User: How can a nanobody grip a largely helical surface where aliphatic and aromatic side chains lie among polar and charged ones? It has to cover the greasy parts without stranding polar groups away from water. The target is a tetrapyrrole biosynthesis glutamyl-tRNA reductase dimerisation domain-containing protein from Hydrogenophaga, possibly just one domain of it.

Target sequence: MTESELDPRRLRQVVAPAVDAVCAHRMACGRTPDREQLTAIREALEDHVLQALQQVDLTVMPRDWSWERAAEAFAAELAEVLMKQR

Starting nanobody: DVQLVESGGGLVQAGGSLGLSCAASGTFSIALLMGWYRQAPGKQREMVATSLVPGITLYADSAKGRFTISRDNAKNTVYLQMNSLKPEDTAVYYCNYIIYGRGGRIPNYWGQGTQVTVSS

This is the structural model for those sequences.
Amino acid sequence: MTESELDPRRLRQVVAPAVDAVCAHRMACGRTPDREQLTAIREALEDHVLQALQQVDLTVMPRDWSWERAAEAFAAELAEVLMKQR
Amino acid sequence: DVQLVESGGGLVQAGGSLGLSCAASGTFSIALLMGWYRQAPGKQREMVATSLVPGITLYADSAKGRFTISRDNAKNTVYLQMNSLKPEDTAVYYCNYIIYGRGGRIPNYWGQGTQVTVSS
């Protein structure tokens, strides 16, 4: 997978459930993010997922795997990290 | 700074079994990917087994049914159980981690390797 094959709109779509989970967690803790905080959360998750994807050789993935599935898995794991931070 | 240390390599007869482990030491938030590669003399390094994240694993065709990867996130350790070993499994085995580090960096680390030799 080259960088030219990664569509930023698709990355945002794939990462969105993880962003929602972080936001829901903060709302439950009484710390609902404002617009700027929401943007920062989304951008951080997207950037970290992209960095993780750059470390993975997608040519060795099973035939039914795609960068989107790998991105979803990384996003979920990284969201758990963010939810444990203050 | 993160260091990976492999152990468990050695000499074993064909048909035998061997367990490898690789422990990560240093300061980091979590290990994302933990995996095993191998390189035989005169060949390119190849993926053997990868734990992409907890609960999702990948195996090379040559390893399926014989090798099992597992991970212990609390100990930051990945394991490779190798059964029904063949002479063609002879190689230096390397562990590989993708780690969520300080400052949001996601570096890639490799161990120094452990020799596995399977005699006929």
């Amino acid at each position: 997978m080259t960088e030219s094959e990664l569509d930023p709109r698709r990355l945002r779509q794939v990462v969105a459930p993880a962003v929602d989970a972080v936001c829901a967690h903060r709302m439950a803790c009484g710390r609902t993010p404002d617009r700027e905080q929401l943007t920062a959360i989304r951008e951080a998750l997207e950037d970290h997922v992209l960095q993780a994807l750059q470390q993975v050789d997608l040519t060795v993935m099973p035939r039914d795997w795609s960068w989107e599935r790998a991105a979803e898995a990384f996003a979920a794991e990284l969201a758990e990290v963010l939810m444990k931070q203050r | 700074d993160v260091q990976l240390v492999e152990s468990g390599g050695g000499l074993v007869q064909a048909g035998g079994s061997l367990g490898l482990s690789c422990a990560a030491s240093g300061t980091f938030s979590i290990a994302l990917l933990m995996g095993w590669y191998r390189q035989a003399p005169g060949k390119q390094r190849e993926m053997v087994a990868t734990s992409l994240v907890p609960g999702i694993t990948l195996y090379a065709d040559s390893a399926k049914g014989r090798f099992t990867i597992s991970r212990d996130n609390a100990k930051n350790t990945v394991y490779l159980q190798m059964n029904s070993l063949k002479p063609e499994d002879t190689a230096v085995y390397y562990c590989n981690y993708i780690i969520y580090g300080r400052g949001g960096r996601i570096p890639n680390y490799w161990g120094q390797g452990t020799q596995v030799t399977v005699s006929s």

Reply: Each round tests binder substitutions against the template, the best design so far. All structures and outcomes here come from computation, not from measurement. Numbering runs sequentially along each chain, without an antibody scheme.

User: What does Leu52→Ile/Val53→Gly/Leu58→Glu do in CDR2?

Reply: The calculation strongly disfavors it. In the template, these residues cover the target's Met61, Pro62, Trp65, Ala70, Ala73 and Phe74; the variant has no reliable pose. A charge beside that nonpolar patch may be costly, but the three effects cannot be separated.

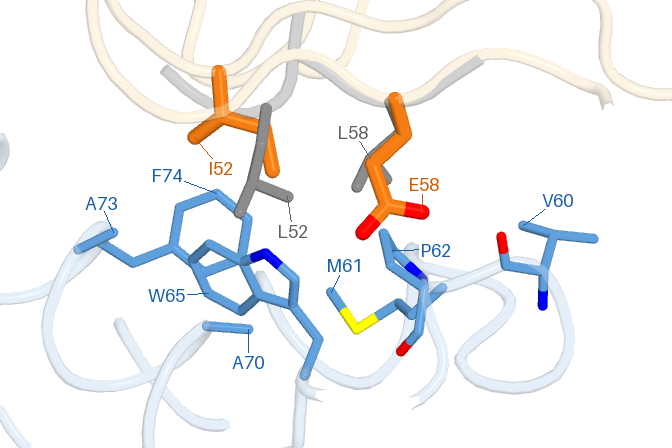
Leu52→Ile/Leu58→Glu overlaid on the template pose near target Pro62, Trp65 and Phe74, with old side chains gray, new ones orange and target residues blue. These views use one predicted model apiece and draw its polar contacts as dashes; the discussion ignores those that don't recur across predictions.

User: And Ile98→Met, in CDR3?

Reply: The predicted effect is negative. Ile98 rests against target Gln55, and with methionine the binder's placement becomes uncertain. A compact, branched side chain may fit here better than a long, flexible one.

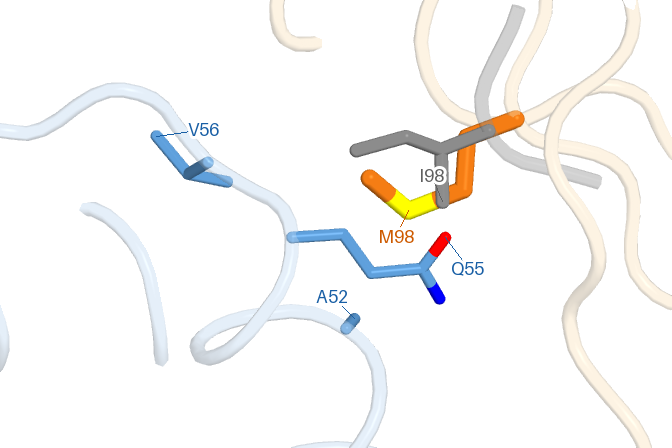
Ile98→Met with target Ala52, Gln55 and Val56.

User: How does Ser29→Glu fare in CDR1?

Reply: It is favored and enters the template. Serine has no lasting contact, whereas glutamate grazes target Val81 and Gln85. Binder Asn108 also loses its hydrogen bond to target Gln55, so the contacts do not readily explain the gain.

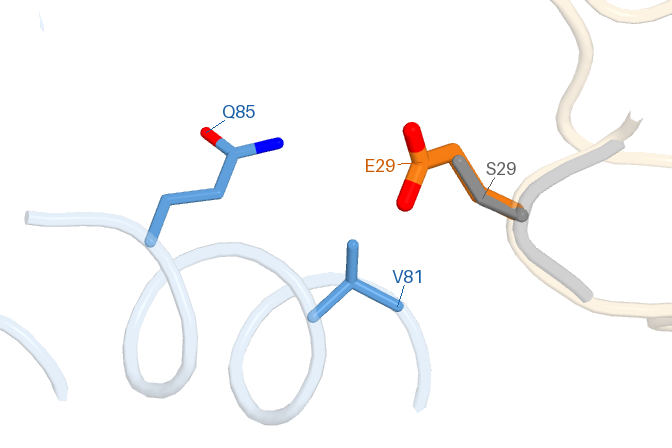
Ser29→Glu beside target Val81 and Gln85.

User: What about Arg105→Leu in CDR3?

Reply: The predicted effect is strongly negative. Arg105 only brushes target Gln51, yet the leucine variant cannot be placed confidently. Arginine may support the loop's shape or suit an exposed position; its light contact alone does not account for the loss.

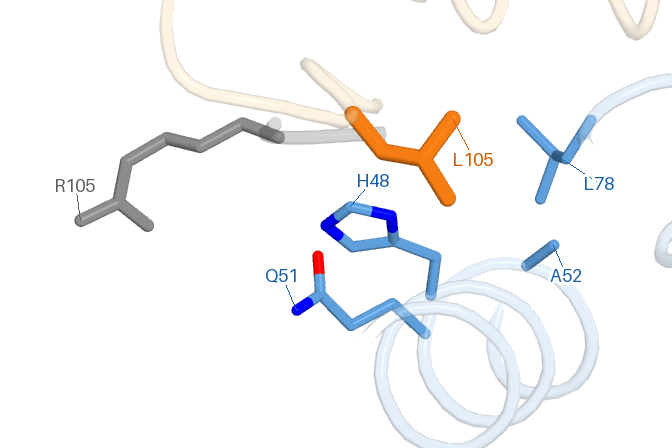
Arg105→Leu with target His48, Gln51, Ala52 and Leu78.

User: What comes of Leu58→Met/Tyr100→Asn?

Reply: The calculation disfavors the pair. Met58 keeps target Pro62 and trades Met61 for Trp65. In CDR3, Tyr100 lies against target His48, Leu78 and Val81, while asparagine retains only Leu78, plausibly leaving nonpolar surface uncovered. Salt bridges appear from binder Arg45 and Lys64 to target Asp57 and Asp64, respectively, but CDR2 loses other packing and binder Ile106 loses its backbone hydrogen bond to target Gln51. New salt bridges need not mean a better interface.

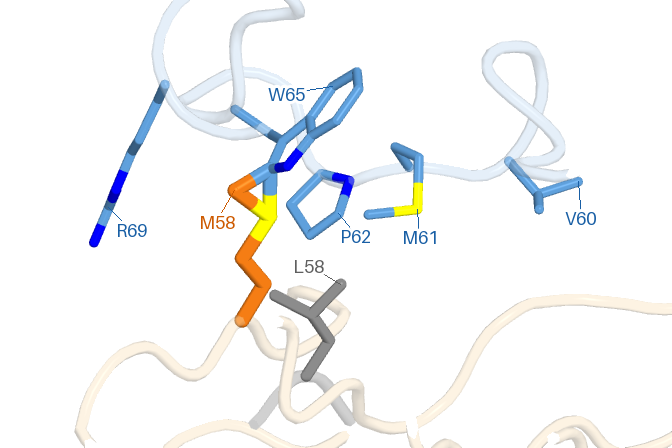
Leu58→Met near target Met61, Pro62 and Trp65.

User: And Ile56→Pro/Ile106→Glu?

Reply: This is heavily disfavored. Ile56 in CDR2 touches target Trp65, and Ile106 in CDR3 nestles against target His48, Gln51 and Ala52. No dependable pose remains. Proline restricts the backbone and glutamate is costly to bury, so either could be responsible.

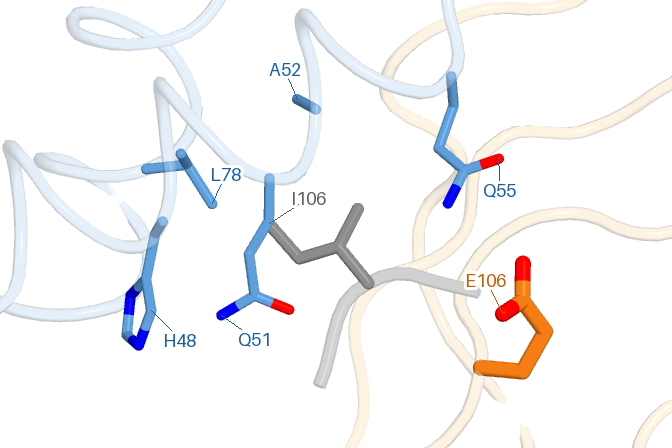
Ile106→Glu overlaid on the template pose near target His48, Gln51 and Ala52.

User: How about Leu52→Asn/Leu58→Val/Tyr100→Phe?

Reply: The calculation gives a large negative effect. The two leucines cover target Met61, Pro62, Trp65, Ala70 and Phe74, while the tyrosine meets target His48, Leu78 and Val81. The variant's contacts are uncertain. Polar asparagine facing aromatic rings is one suspect, though this round does not isolate it.

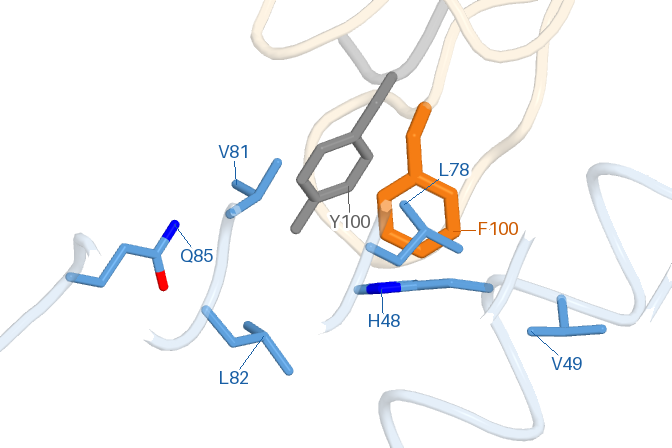
Tyr100→Phe overlaid on the template pose near target His48, Leu78 and Val81.

User: What happens with Pro54→Asn/Ile106→His?

Reply: It is strongly disfavored. Pro54 in CDR2 sits against target Glu77, Ile106 supplies both packing and a backbone hydrogen bond at target Gln51, and the variant finds no convincing placement. Losing proline's rigidity or isoleucine's aliphatic shape could each matter.

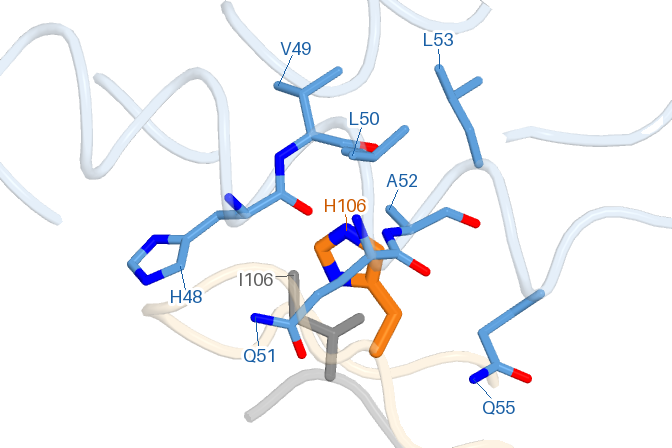
Ile106→His overlaid on the template pose near target His48, Gln51, Ala52 and Gln55.

User: And Leu33→Ile/Leu58→Met/Tyr100→Thr?

Reply: The predicted effect is sharply negative. Leu33 in CDR1 only skims target Val56, while Leu58 and Tyr100 cover the patches around target Pro62 and Leu78. With all three changed and no trustworthy pose, the cause stays open.

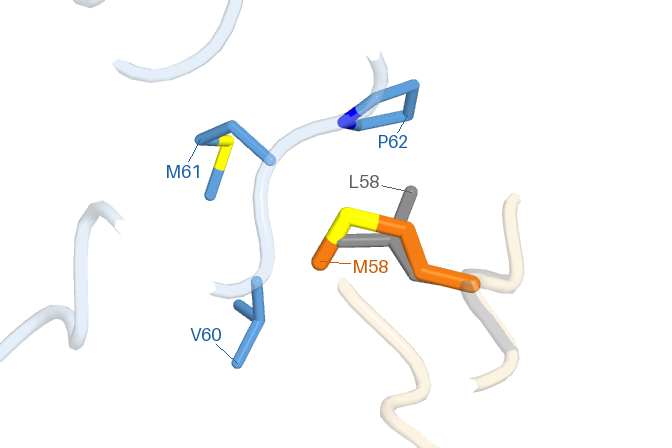
Leu58→Met overlaid on the template pose near target Val60, Met61 and Pro62.

User: What does Leu32→Thr/Arg105→Ile do?

Reply: The calculation strongly disfavors it. Leu32 in CDR1 reaches target Phe74, Glu77 and Leu78, which a shorter, more polar threonine might cover poorly. The new pose is unresolved, however, and an aliphatic residue at binder position 105 is already costly in the Arg105→Leu round.

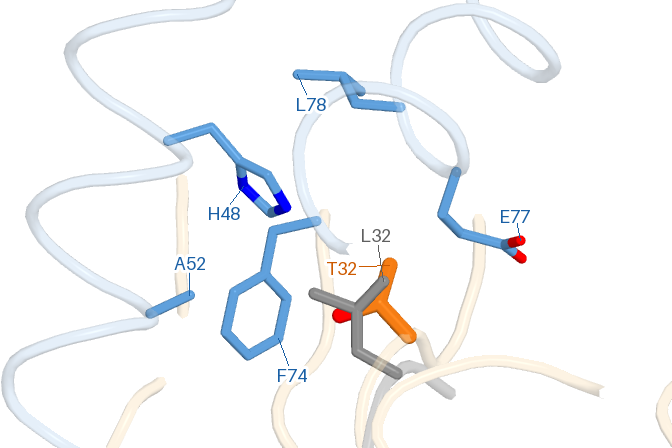
Leu32→Thr with target Phe74, Glu77 and Leu78.

User: How does Ile56→Leu fare?

Reply: Its predicted effect is large and negative. Isoleucine leans on target Trp65, and with leucine the complex is no longer confidently modelled. The two are isomers, which suggests that branching matters in this version of the loop.

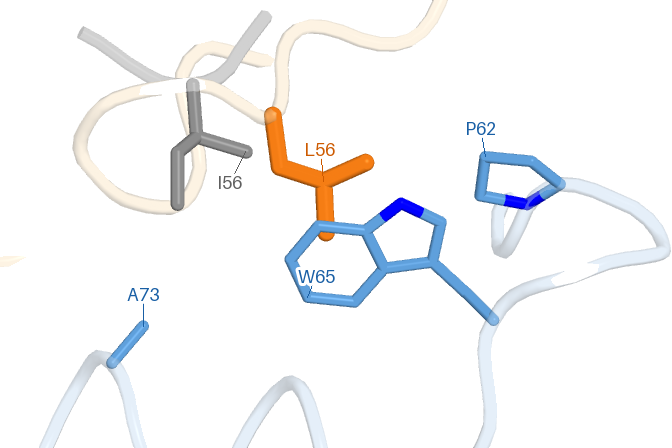
Ile56→Leu overlaid on the template pose near target Pro62, Trp65 and Ala73.

User: And Ile106→Tyr?

Reply: It is heavily disfavored by the calculation. Isoleucine's fit against target His48, Gln51 and Ala52 gives way to an uncertain pose. The ring may be too bulky for a position where the binder's backbone lies so close to the helix.

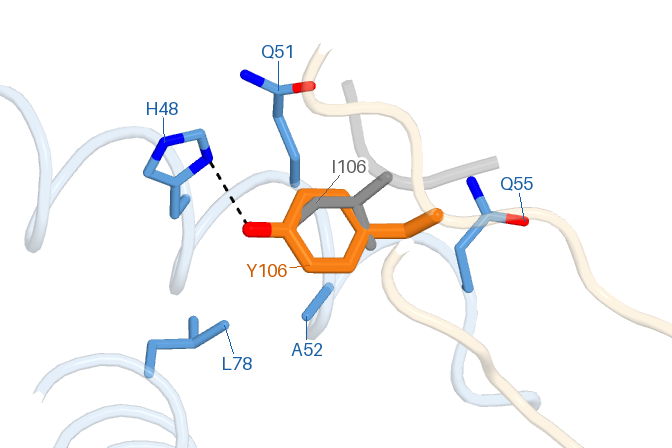
Ile106→Tyr with target His48, Gln51, Ala52 and Gln55.

User: What about Gly55→Ser in CDR2?

Reply: The predicted effect is positive, and Ser55 is carried forward. Neither residue holds a steady contact with the target, and binder Leu58 loses its packing against target Met61. Serine may narrow the loop's choice of conformations, but direct contacts offer no explanation.

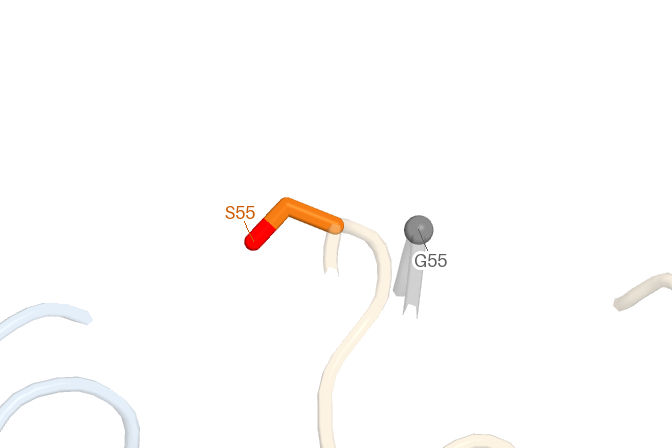
Gly55→Ser, with no target residue near enough to draw.

User: With Ser55 in place, what does Ile56→Leu do?

Reply: It is disfavored, though less severely than before. Both isomers now lie against target Arg69, but the variant loses a backbone hydrogen bond from binder Gly104 to target Gln51. A CDR2 substitution may thus alter how CDR3 sits.

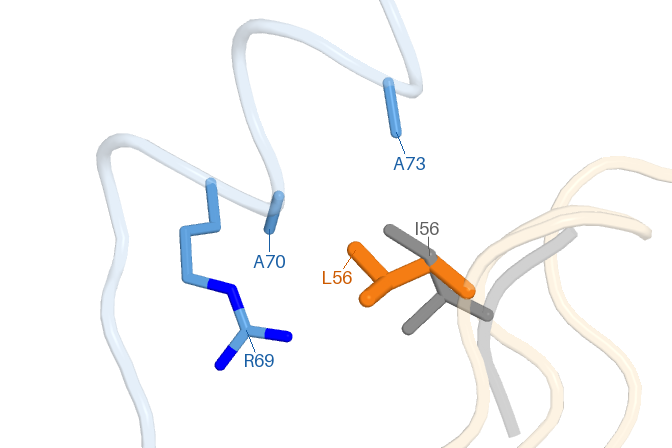
Ile56→Leu with target Arg69, Ala70 and Ala73.

User: And Leu52→Ile alone?

Reply: The predicted effect is negative. The side chain keeps target Phe74 and exchanges Ala70 for Trp65. Elsewhere, binder Ile30 leaves target Val81, and binder Gly104 and Ile106 lose their backbone hydrogen bonds to target Gln51. Branching nearer the backbone may shift the whole binder.

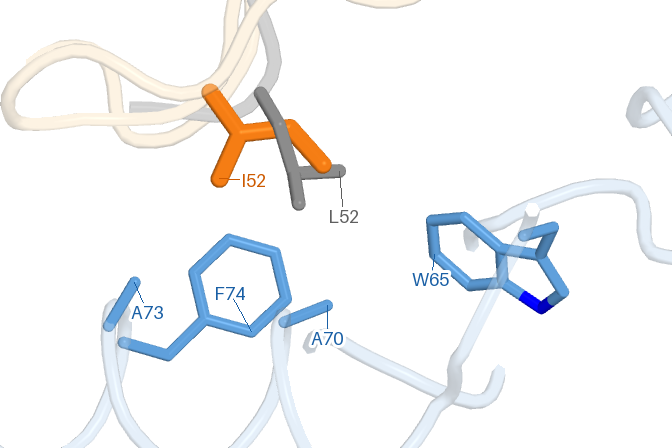
Leu52→Ile with target Trp65, Ala70, Ala73 and Phe74.

User: What comes of Val53→Gly/Ile56→Leu/Leu58→Ala?

Reply: The calculation favors it, and all three join the template. Gly53 gives up valine's packing on target Ala73, Phe74 and Glu77, merely grazing the last. Leu56, however, extends beyond target Arg69 to Trp65 and Ala73, and Ala58 meets target Trp65 as well as Pro62. Binder Leu33 gains target Phe74, and framework residues Met47 and Thr50 gain target Met61, although the backbone hydrogen bonds to target Gln51 disappear.

Smaller neighbors may let leucine and the framework settle closer. Ile56→Leu is disfavored alone on both earlier templates, so the credit goes to the combination.

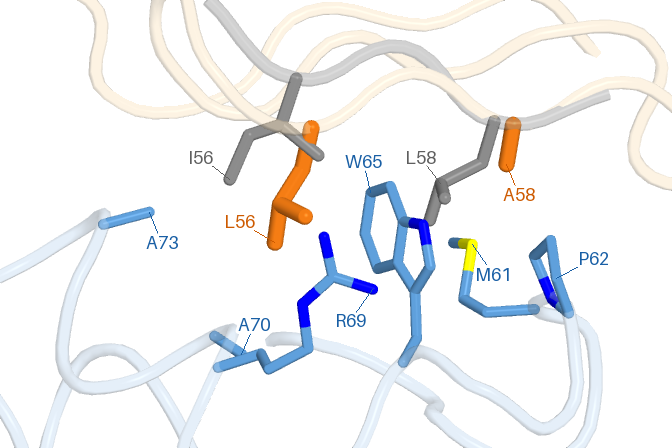
Ile56→Leu/Leu58→Ala with target Pro62, Trp65, Arg69 and Ala73.

User: How about Ile106→Asp?

Reply: The predicted effect is strongly negative. Isoleucine covers target His48, Gln51 and Ala52, and its backbone now hydrogen-bonds to target Gln55; aspartate only brushes Gln55. Binder Pro107 gains contact with that glutamine, but binder Asn108 loses a hydrogen bond to its backbone, and binder Tyr100 leaves target Val81. A short carboxylate probably cannot replace the nonpolar packing.

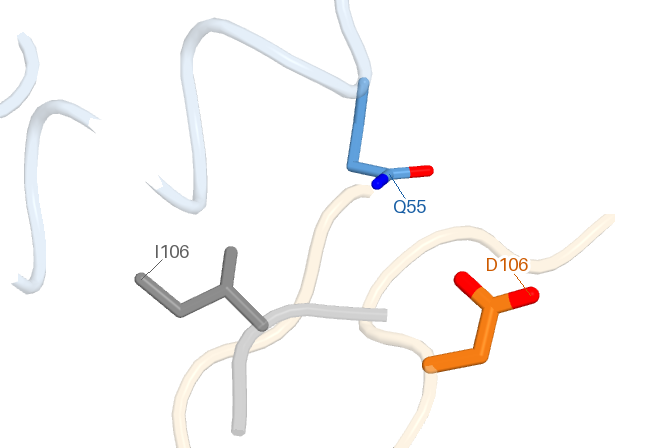
Ile106→Asp near target Gln55, with the old binder overlaid on the new pose.

User: And Thr57→Ile/Tyr100→Leu?

Reply: The pair is favored and becomes part of the template. Position 57 in CDR2 just skims target Trp65 with either residue. Leu100 gives up target His48 but keeps Leu78 and Val81, suggesting that an aliphatic side chain suffices for these aliphatic partners. Neither substitution is tested alone.

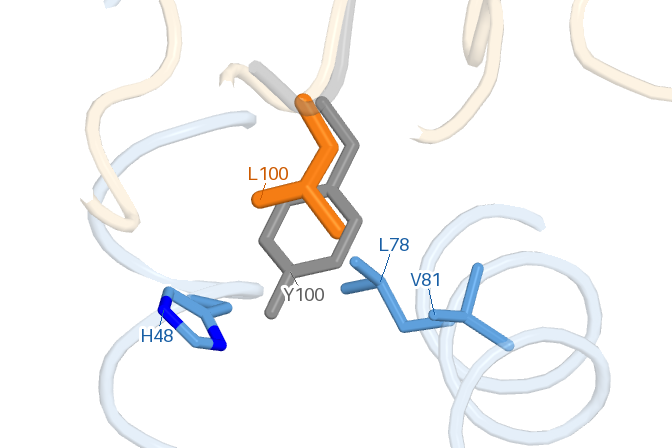
Tyr100→Leu with target His48, Leu78 and Val81.

User: What does Ile30→Val do in CDR1?

Reply: The predicted effect is essentially neutral, and the template keeps Ile30. Both residues rest on target Val81, so the extra carbon seems to add little.

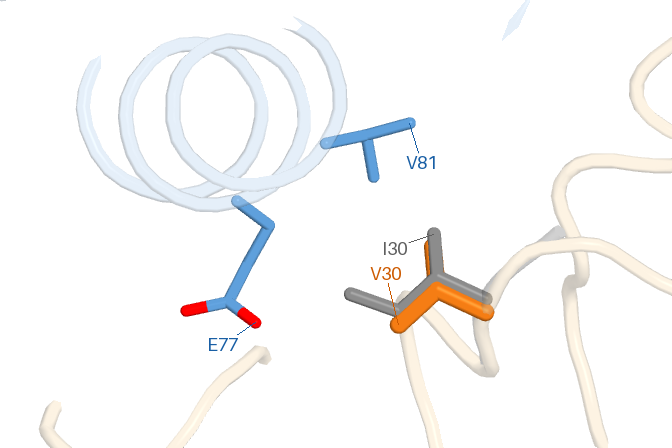
Ile30→Val with target Glu77 and Val81.

User: Which design comes out best overall?

Reply: The one carrying Ser29→Glu/Val53→Gly/Gly55→Ser/Ile56→Leu/Thr57→Ile/Leu58→Ala/Tyr100→Leu. The calculation strongly favors it over the start, and its interface is confidently predicted.

Final sequence: DVQLVESGGGLVQAGGSLGLSCAASGTFEIALLMGWYRQAPGKQREMVATSLGPSLIAYADSAKGRFTISRDNAKNTVYLQMNSLKPEDTAVYYCNYIILGRGGRIPNYWGQGTQVTVSS

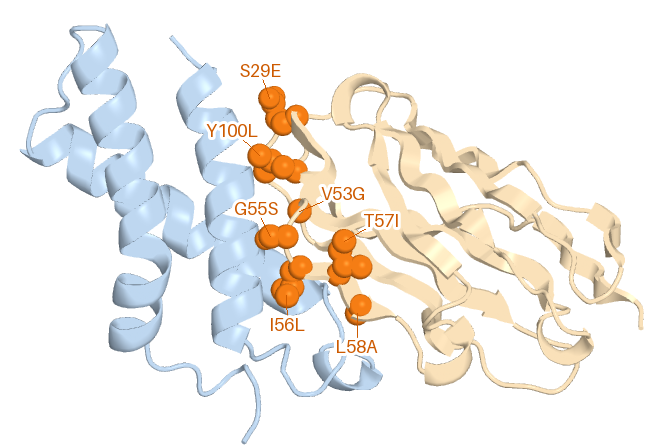
The final complex, with the target pale blue, the binder pale orange and side chains that differ from the start as orange spheres.

User: So what does this target want from a binder?

Reply: The predictions favor a closely fitted, mostly aliphatic surface. Binder Leu32, Leu33, Leu52 and Leu56 cover the region around target Trp65 and Phe74, with framework Met47 and Thr50 against target Met61. Leu56 is favored only alongside small residues at binder positions 53 and 58. Binder Leu100 covers target Leu78 and Val81, and either isoleucine or valine serves at binder position 30.

At the more polar stretch from target His48 to Gln55, the predictions favor keeping binder Ile98 and Ile106, with hydrogen bonds from binder Asn108 and the backbone of Gly104 and Ile106. They also favor binder Glu29, Ser55 and Arg105, despite little direct contact.

They argue against acidic or aromatic residues at binder position 106, methionine at 98, leucine at 105 and isoleucine at 52. Even between similarly nonpolar side chains, shape and neighbors appear to decide the fit.